The surface our binder covers is a stretch of beta sheet, bordered by a helix and by loops, one of which carries two neighboring tryptophans. It belongs to a DUF3558 domain-containing protein from Streptomyces, and we approach it with a minibinder of 63 residues. All the structures and binding outcomes we discuss come from computation, and none has been measured.

Here is the target: MSDARGESRQSGSDTVLDAEALRKALPDLQSMPVGWKSGLTQLKAREVPREKRCSKNGDGPEGCWWHWSTGTVQYRAPGDSGAVNWDLLACPGREVASRAFKNRKKNGAIGAAEVSMRRAGDESVAYADPRAPYAGPRITMTVRVGTVIAVLTYQDSDKDPNSAQVLESLAQMQAKRLRQAELGQVPTAKAG

And here is the starting binder: MKLYRIDNMFFDDKDNLVVKARTDKGDHLRIYLDLDKGEITVKSKGKASEEVKKAAREFARGM

Predicted structure:
């Protein structure tokens, strides 16, 4: 897979983001609202080894991976009012990403209540888990933008009565950044 | 048992992607994705069966 920015205009409708593109799509601290701070997980993205990747259709040898790159970061909300974790999973095609979204939607529904939020990206869903016995309450929003799955989790969500609204705003920002990356642009969207 | 909720994901000091997940029966799993070798291993806090661990590896590949 060559430069994902170059492929967005030339090779077809499915732009696949590599680890460098994911790193740029993840928000930096300047993209966060005022008062947010670095969390325990620093911004990082990695490639899956090429020989372990499933094809663009999700086929391949037993044990192949549906995503080709992944990235994470955590930021802490002002006033020690929780934290948000970002997980980006870059899939090799839109159909593989749609399957991954459906799997996460199915898994997210277990033991959790769906939260009404404005849709982000091409499809999205949010779940609140007020009874996470080992991790505290949380709200998780899963978003698909093209070939990428973004998962944002507001941890300790009961510490901020506006946590759902904050998560919604952050998910909109993340979806815009992923769309910019899909178009071969340097992501610039910020939360606000 | 094919349904897993992800609690957290992060890179550890060996540069593995670590996925903390729960099963619908309350098992707590750590799934280690070795991005250098492309291998997945699963550890549990409880007595999760080998069938549960095998399913967790399949889940992690398609997360």

At the outset, the binder's first strand runs from target N107 and I110 across to target K44 and R46. Binder L33, L35, I40 and R61 gather around target W65. We compare each step with the running best, beginning with this design.

## Step 1: L35N+F59Q

We begin with L35N+F59Q, and the pair is strongly disfavored by the calculation. In a binder loop, L35 rests against target R46, V48 and W65, while F59, in the binder's helix, only grazes target N107. The mutant cannot be placed on the target with confidence. A polar asparagine may suit the leucine's greasy surroundings poorly, but we cannot separate the two mutations. We keep the starting design.

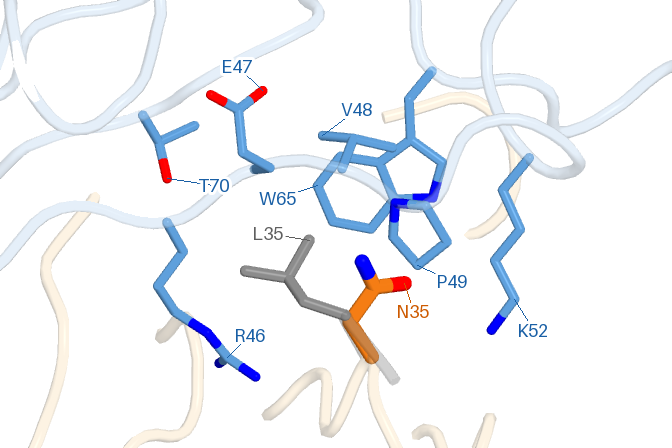
L35N among target R46, V48 and W65, with the old side chain in gray, the new one in orange and target residues in blue. These views use one predicted model apiece and draw its polar contacts as dashes; the text counts only contacts that most of the models share.

## Step 2: L35F

With L35F, predicted binding is stronger. The phenylalanine keeps the leucine's contacts with target R46, V48 and W65, and also reaches target E47 and T70. A broad aromatic ring probably fills this patch more completely. L35F enters the running best.

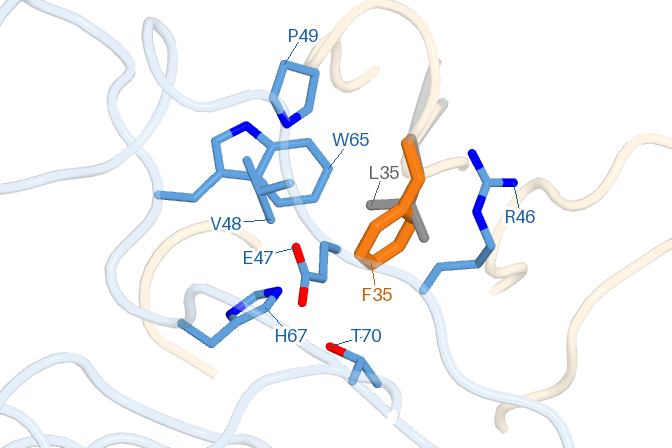
L35F with target R46, E47, V48, W65 and T70.

## Step 3: G38N

Next comes G38N, and the modelled interaction gets weaker. The glycine, in the binder's fourth strand, makes a backbone hydrogen bond to target W65. Asparagine also bonds to W65 and leans on target K52, but binder F35 loses target E47 and T70. The added side chain may unsettle the nearby ring, and the glycine stays.

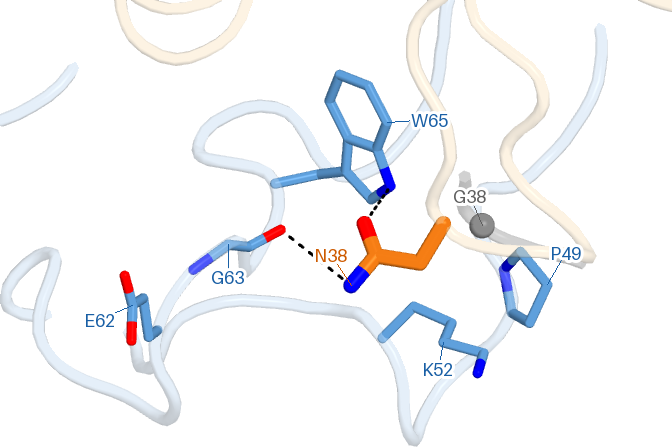
G38N beside target P49, K52 and W65.

## Step 4: Y4F+G62Q

Y4F+G62Q is predicted to be beneficial. Position 4, in the binder's first strand, keeps its backbone hydrogen bond to target N107, which needs no tyrosine hydroxyl. In the binder's helix, G62 only brushes target W66, A100 and N103, whereas glutamine has a side chain to lay against W66. Binder L3 also gains contact with target K106. Neither mutation is tested alone, so they share the credit, and both are carried forward.

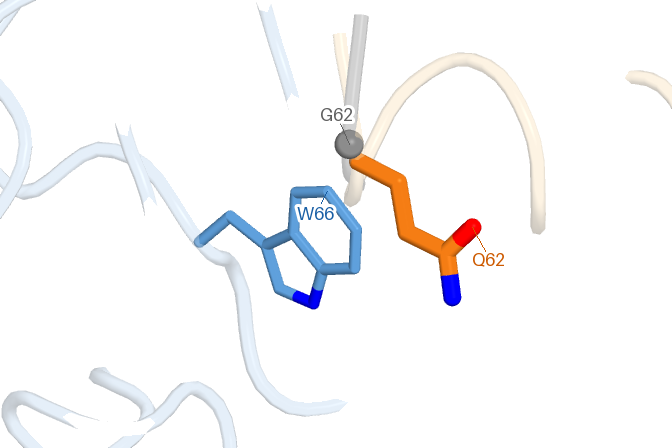
G62Q next to target W66.

## Step 5: N8E+R22L

With N8E+R22L, predicted affinity is about the same. Binder N8, in the first strand, gives up its hydrogen bond to target N85. Binder R22, in the second, trades a salt bridge with target D129 for a leucine's slight contact with target I110. Neither polar link appears essential, but the running best stays as it is.

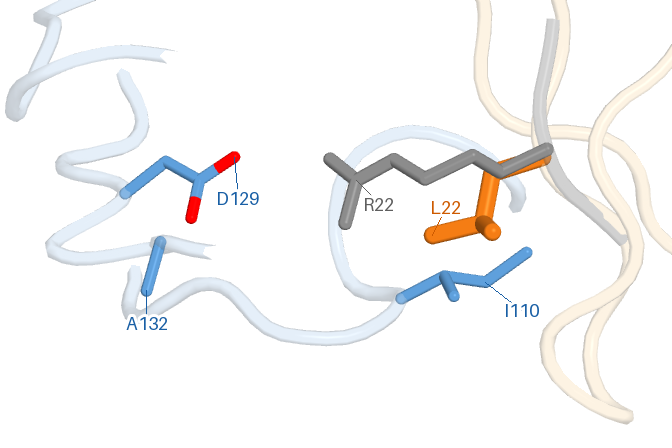
R22L near target I110, D129 and A132.

## Step 6: R22L

On its own, R22L is predicted to be neutral. Again the salt bridge to target D129 goes, and the leucine just skims target I110. Binder R5 also pairs with D129, which may make a second arginine dispensable. The mutation is not adopted at this step.

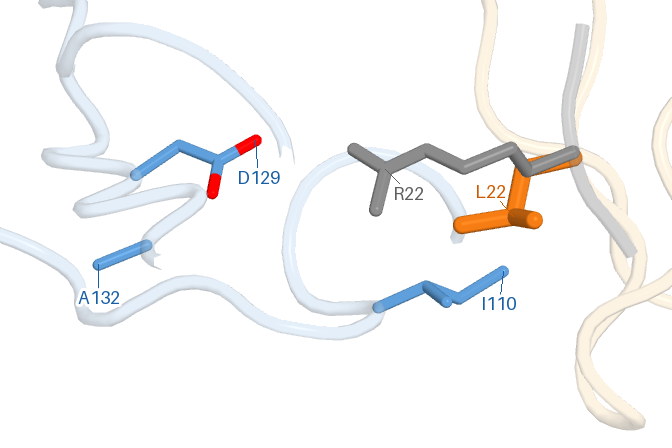
R22L with target I110, D129 and A132 around it.

## Step 7: R22L+G38N

Combining R22L+G38N leaves the modelled interaction essentially unchanged. The leucine now settles against target I110. The asparagine, replacing a glycine with only faint contacts, meets target K52 and hydrogen bonds to target W65 and the G63 backbone. Meanwhile binder L3 loses target I110, and binder F11 loses target T70. Gains and losses may cancel, and we keep the running best.

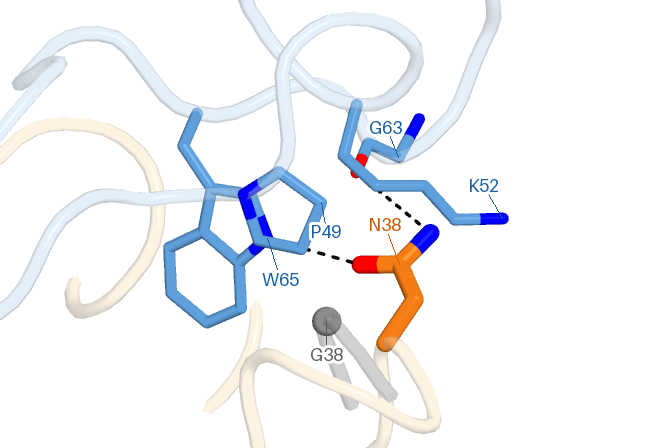
G38N with target P49, K52, G63 and W65.

## Step 8: G38N

Now G38N is made alone on the current running best, and predicted affinity decreases. The asparagine again engages target K52, G63 and W65, but binder F35 lets go of target E47 and T70, as in step 3. The new hydrogen bonds apparently fail to repay that lost packing, so we retain glycine. The contacts do not settle why adding R22L masks the cost.

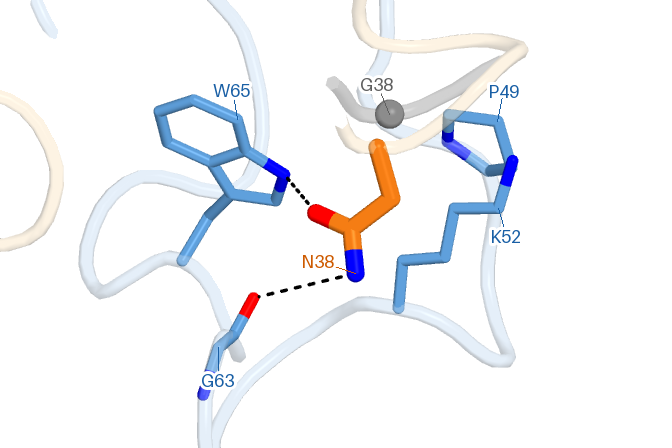
G38N facing target K52, G63 and W65.

## Step 9: H28R+G38N

The calculation disfavors H28R+G38N. In the binder's third strand, H28 has no stable partner, and arginine scarcely reaches target Y134. This time the asparagine lies against target P49 and K52 and hydrogen bonds to target E51. Binder F35 again loses target T70, and binder D15 loses its salt bridge to target R46. G38N could account for the result by itself, and neither mutation is kept.

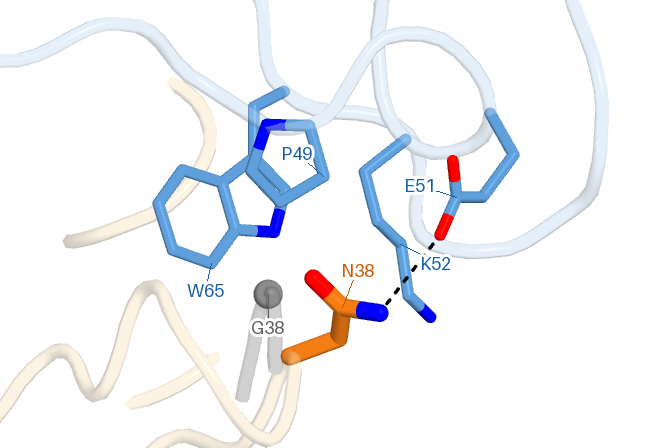
G38N among target P49, E51, K52 and W65.

## Step 10: D24N+D27Q

For D24N+D27Q, predicted binding hardly changes. Both mutations turn an acid into a neutral amide. Binder D24, in a loop, loses a glancing contact with target I110, and position 27, in the third strand, has no lasting contact either way. Even the loss of the salt bridge from binder D7 to target R138 carries no evident net cost. We move on without them.

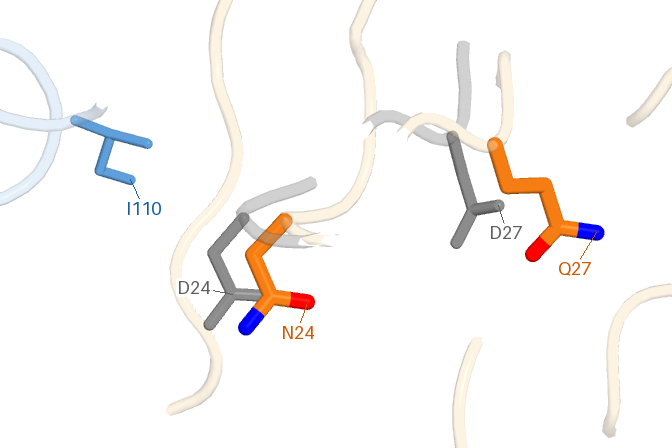
D24N+D27Q shown with target I110.

## Step 11: D24N

D24N alone is predicted to be neutral too. The asparagine sits more fully against target I110 than the aspartate does, perhaps because an uncharged group is easier to place beside a hydrocarbon. So an added contact need not improve the prediction, and the running best stands.

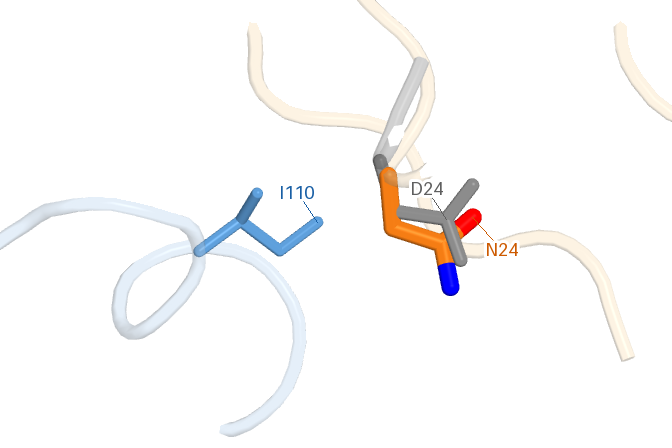
D24N beside target I110.

## Step 12: G38N+E39K

With G38N+E39K, predicted binding is weaker. The asparagine contacts target K52 and hydrogen bonds to target W65, while next door the lysine loses the glutamate's faint touch on W65. Binder F35 once more parts from target T70, and binder R5 loses its hydrogen bond to the target I110 backbone. This resembles G38N alone, so we cannot specifically blame the charge reversal. Both mutations are dropped.

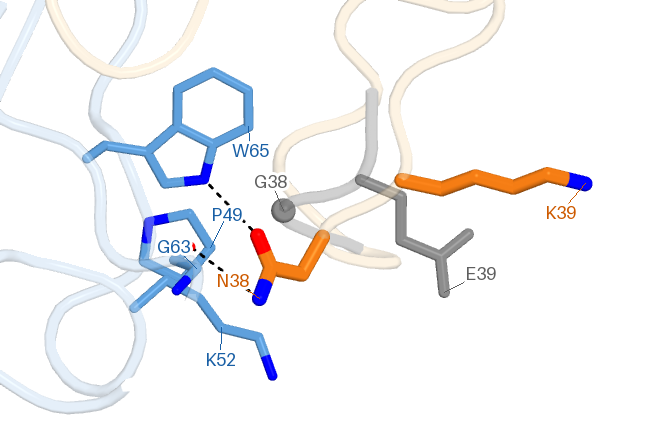
G38N+E39K near target P49, K52, G63 and W65.

## Step 13: R22L+F59H

R22L+F59H is favored by the calculation. The leucine gives up the salt bridge to target D129 and nestles against target I110. The histidine, like the phenylalanine before it, only grazes target N107. Along the binder's first strand, R5 gains target N107 and G108, and I6 gains target R104, although L3 loses target I110.

Since R22L alone is neutral, we can infer that F59H matters, by itself or together with the leucine. Its own contacts do not explain why, though it may let the first strand seat differently. Both mutations join the running best.

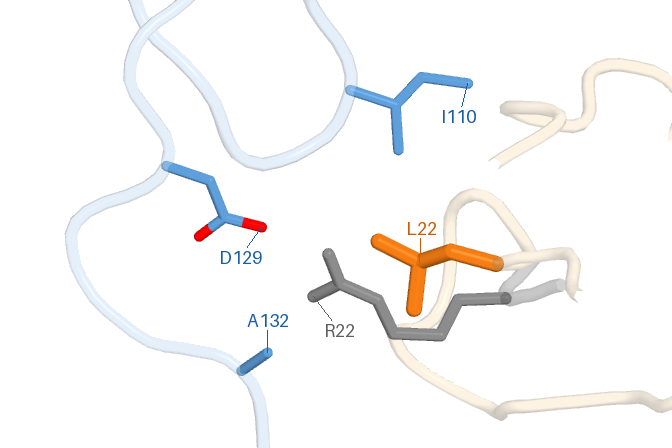
R22L alongside target I110, D129 and A132.

## Step 14: K20R+E39P

The modelled interaction gets weaker with K20R+E39P. In the binder's second strand, K20 has no regular partner, and arginine brings its positive charge close to target R138. Proline at 39 removes a backbone hydrogen bond donor from the fourth strand, and neighboring binder I40 loses target W65. Charge repulsion and strand distortion are both plausible causes. We keep neither mutation.

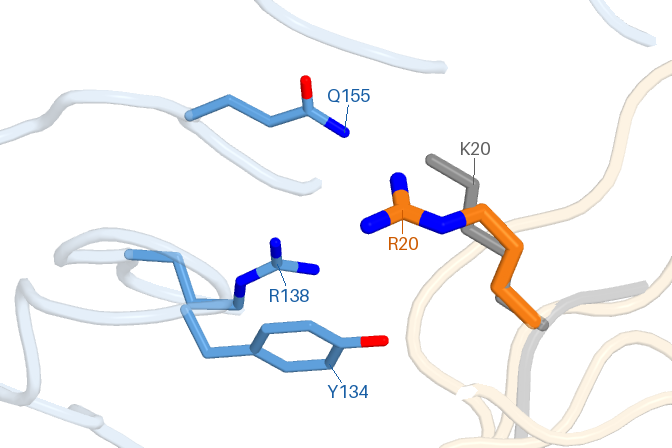
K20R with target Y134, R138 and Q155.

## Step 15: L33G

With L33G, predicted affinity decreases sharply. The leucine, in the binder's third strand, presses against target W65, which glycine can hardly reach. Binder L17 picks up contact with W65, but binder F35 loses target T70 and binder R61 loses target G63. Removing the side chain probably hollows out the hydrophobic cluster and may also loosen the strand. Leucine stays.

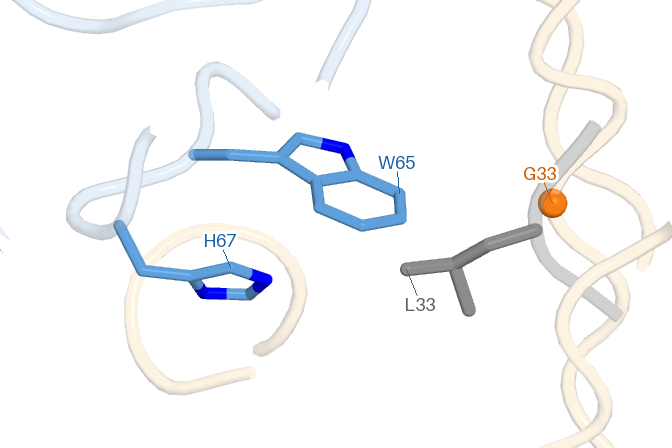
L33G near target W65 and H67.

## Step 16: R5L

R5L is predicted to be highly deleterious. From the binder's first strand, the arginine lies along target N107, G108 and I110, hydrogen bonds to the I110 backbone and forms a salt bridge with target D129. Leucine retains only a marginal contact with D129. The site seems to need both length and a charged tip, perhaps especially now that binder R22 is gone. We retain R5.

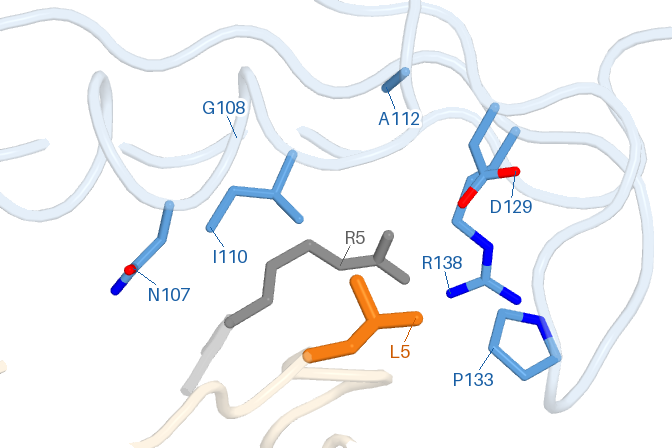
R5L among target N107, G108, I110, D129 and R138.

## Step 17: F4H

For F4H, predicted binding is much weaker. The backbone hydrogen bond from binder position 4 to target N107 disappears, leaving light contact with target N107 and I110. Binder L3 and R5 lose contacts too. Tyrosine and phenylalanine both support that bond, so a larger, less polar ring may be what holds the strand in position. The mutation is set aside.

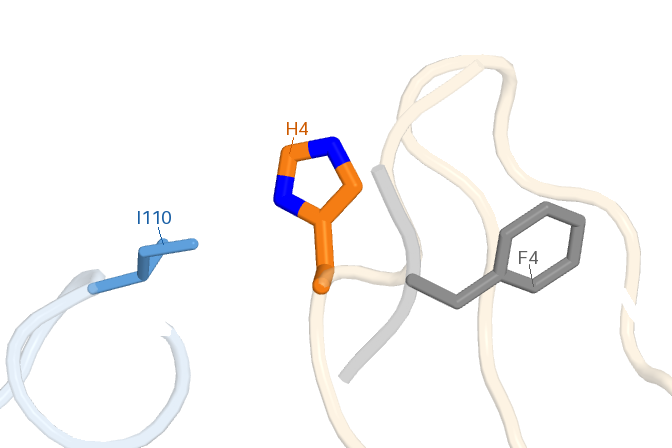
F4H near target I110, with the old binder laid onto the new pose.

## Step 18: F10K+D15Y

The calculation strongly disfavors F10K+D15Y. In the running best, F10 on the first strand contacts target T41. D15, on the second, forms a salt bridge with target K44 and a backbone hydrogen bond to target R46. The mutant has no reliable placement, so we cannot read its contacts. Losing a hydrophobic ring, or an acid beside two basic residues, could each be responsible. Neither mutation is kept.

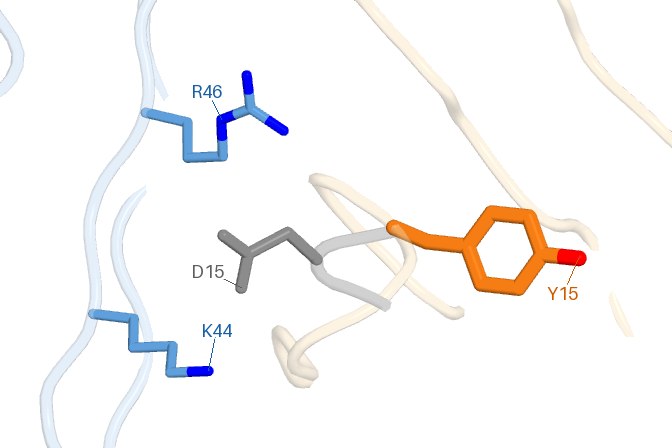
D15Y with target K44 and R46, the variant laid onto the earlier design's pose.

## What this target wants

The best design overall comes from step 13 and carries Y4F+R22L+L35F+F59H+G62Q. Its predicted binding is much stronger than that of the starting binder, and its interface is modelled with confidence.

Its sequence is: MKLFRIDNMFFDDKDNLVVKALTDKGDHLRIYLDFDKGEITVKSKGKASEEVKKAAREHARQM

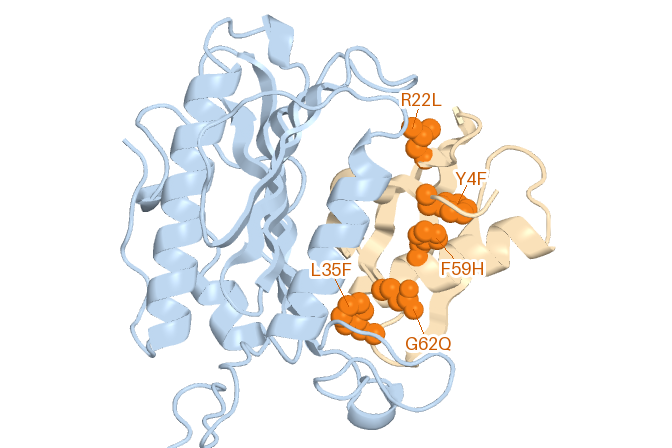
The whole final complex, with the target in pale blue, the binder in pale orange and side chains that differ from the start as orange spheres.

First, the predictions favor hydrophobic cover around target W65, supplied by binder L33, F35 and I40. Phenylalanine at 35 is the one gain traced to a single mutation, and stripping the side chain from 33 is very costly. Nearby, binder R61 and Q62 engage target W66.

Second, they favor a well-seated first strand. That means a ring such as phenylalanine at binder position 4, with its backbone bonded to target N107, and arginine at 5, reaching target I110 and D129. Farther along, the best design keeps hydrophobic M9, F10 and F11 against the target, with acidic D15 and D36 facing target K44 and R46, respectively. Leucine at binder position 22 and histidine at 59 are favored as a pair, while the acids at 24 and 27 seem to matter little.

Finally, the predictions argue against histidine at binder position 4, leucine at 5 and glycine at 33, and they generally prefer glycine to asparagine at 38. With less certainty, because these mutations come in pairs, they also warn against asparagine at 35, proline at 39, arginine at 20 near target R138, and replacing F10 and D15. On this surface, they favor preserving the existing packing over adding hydrogen bonds that disturb it.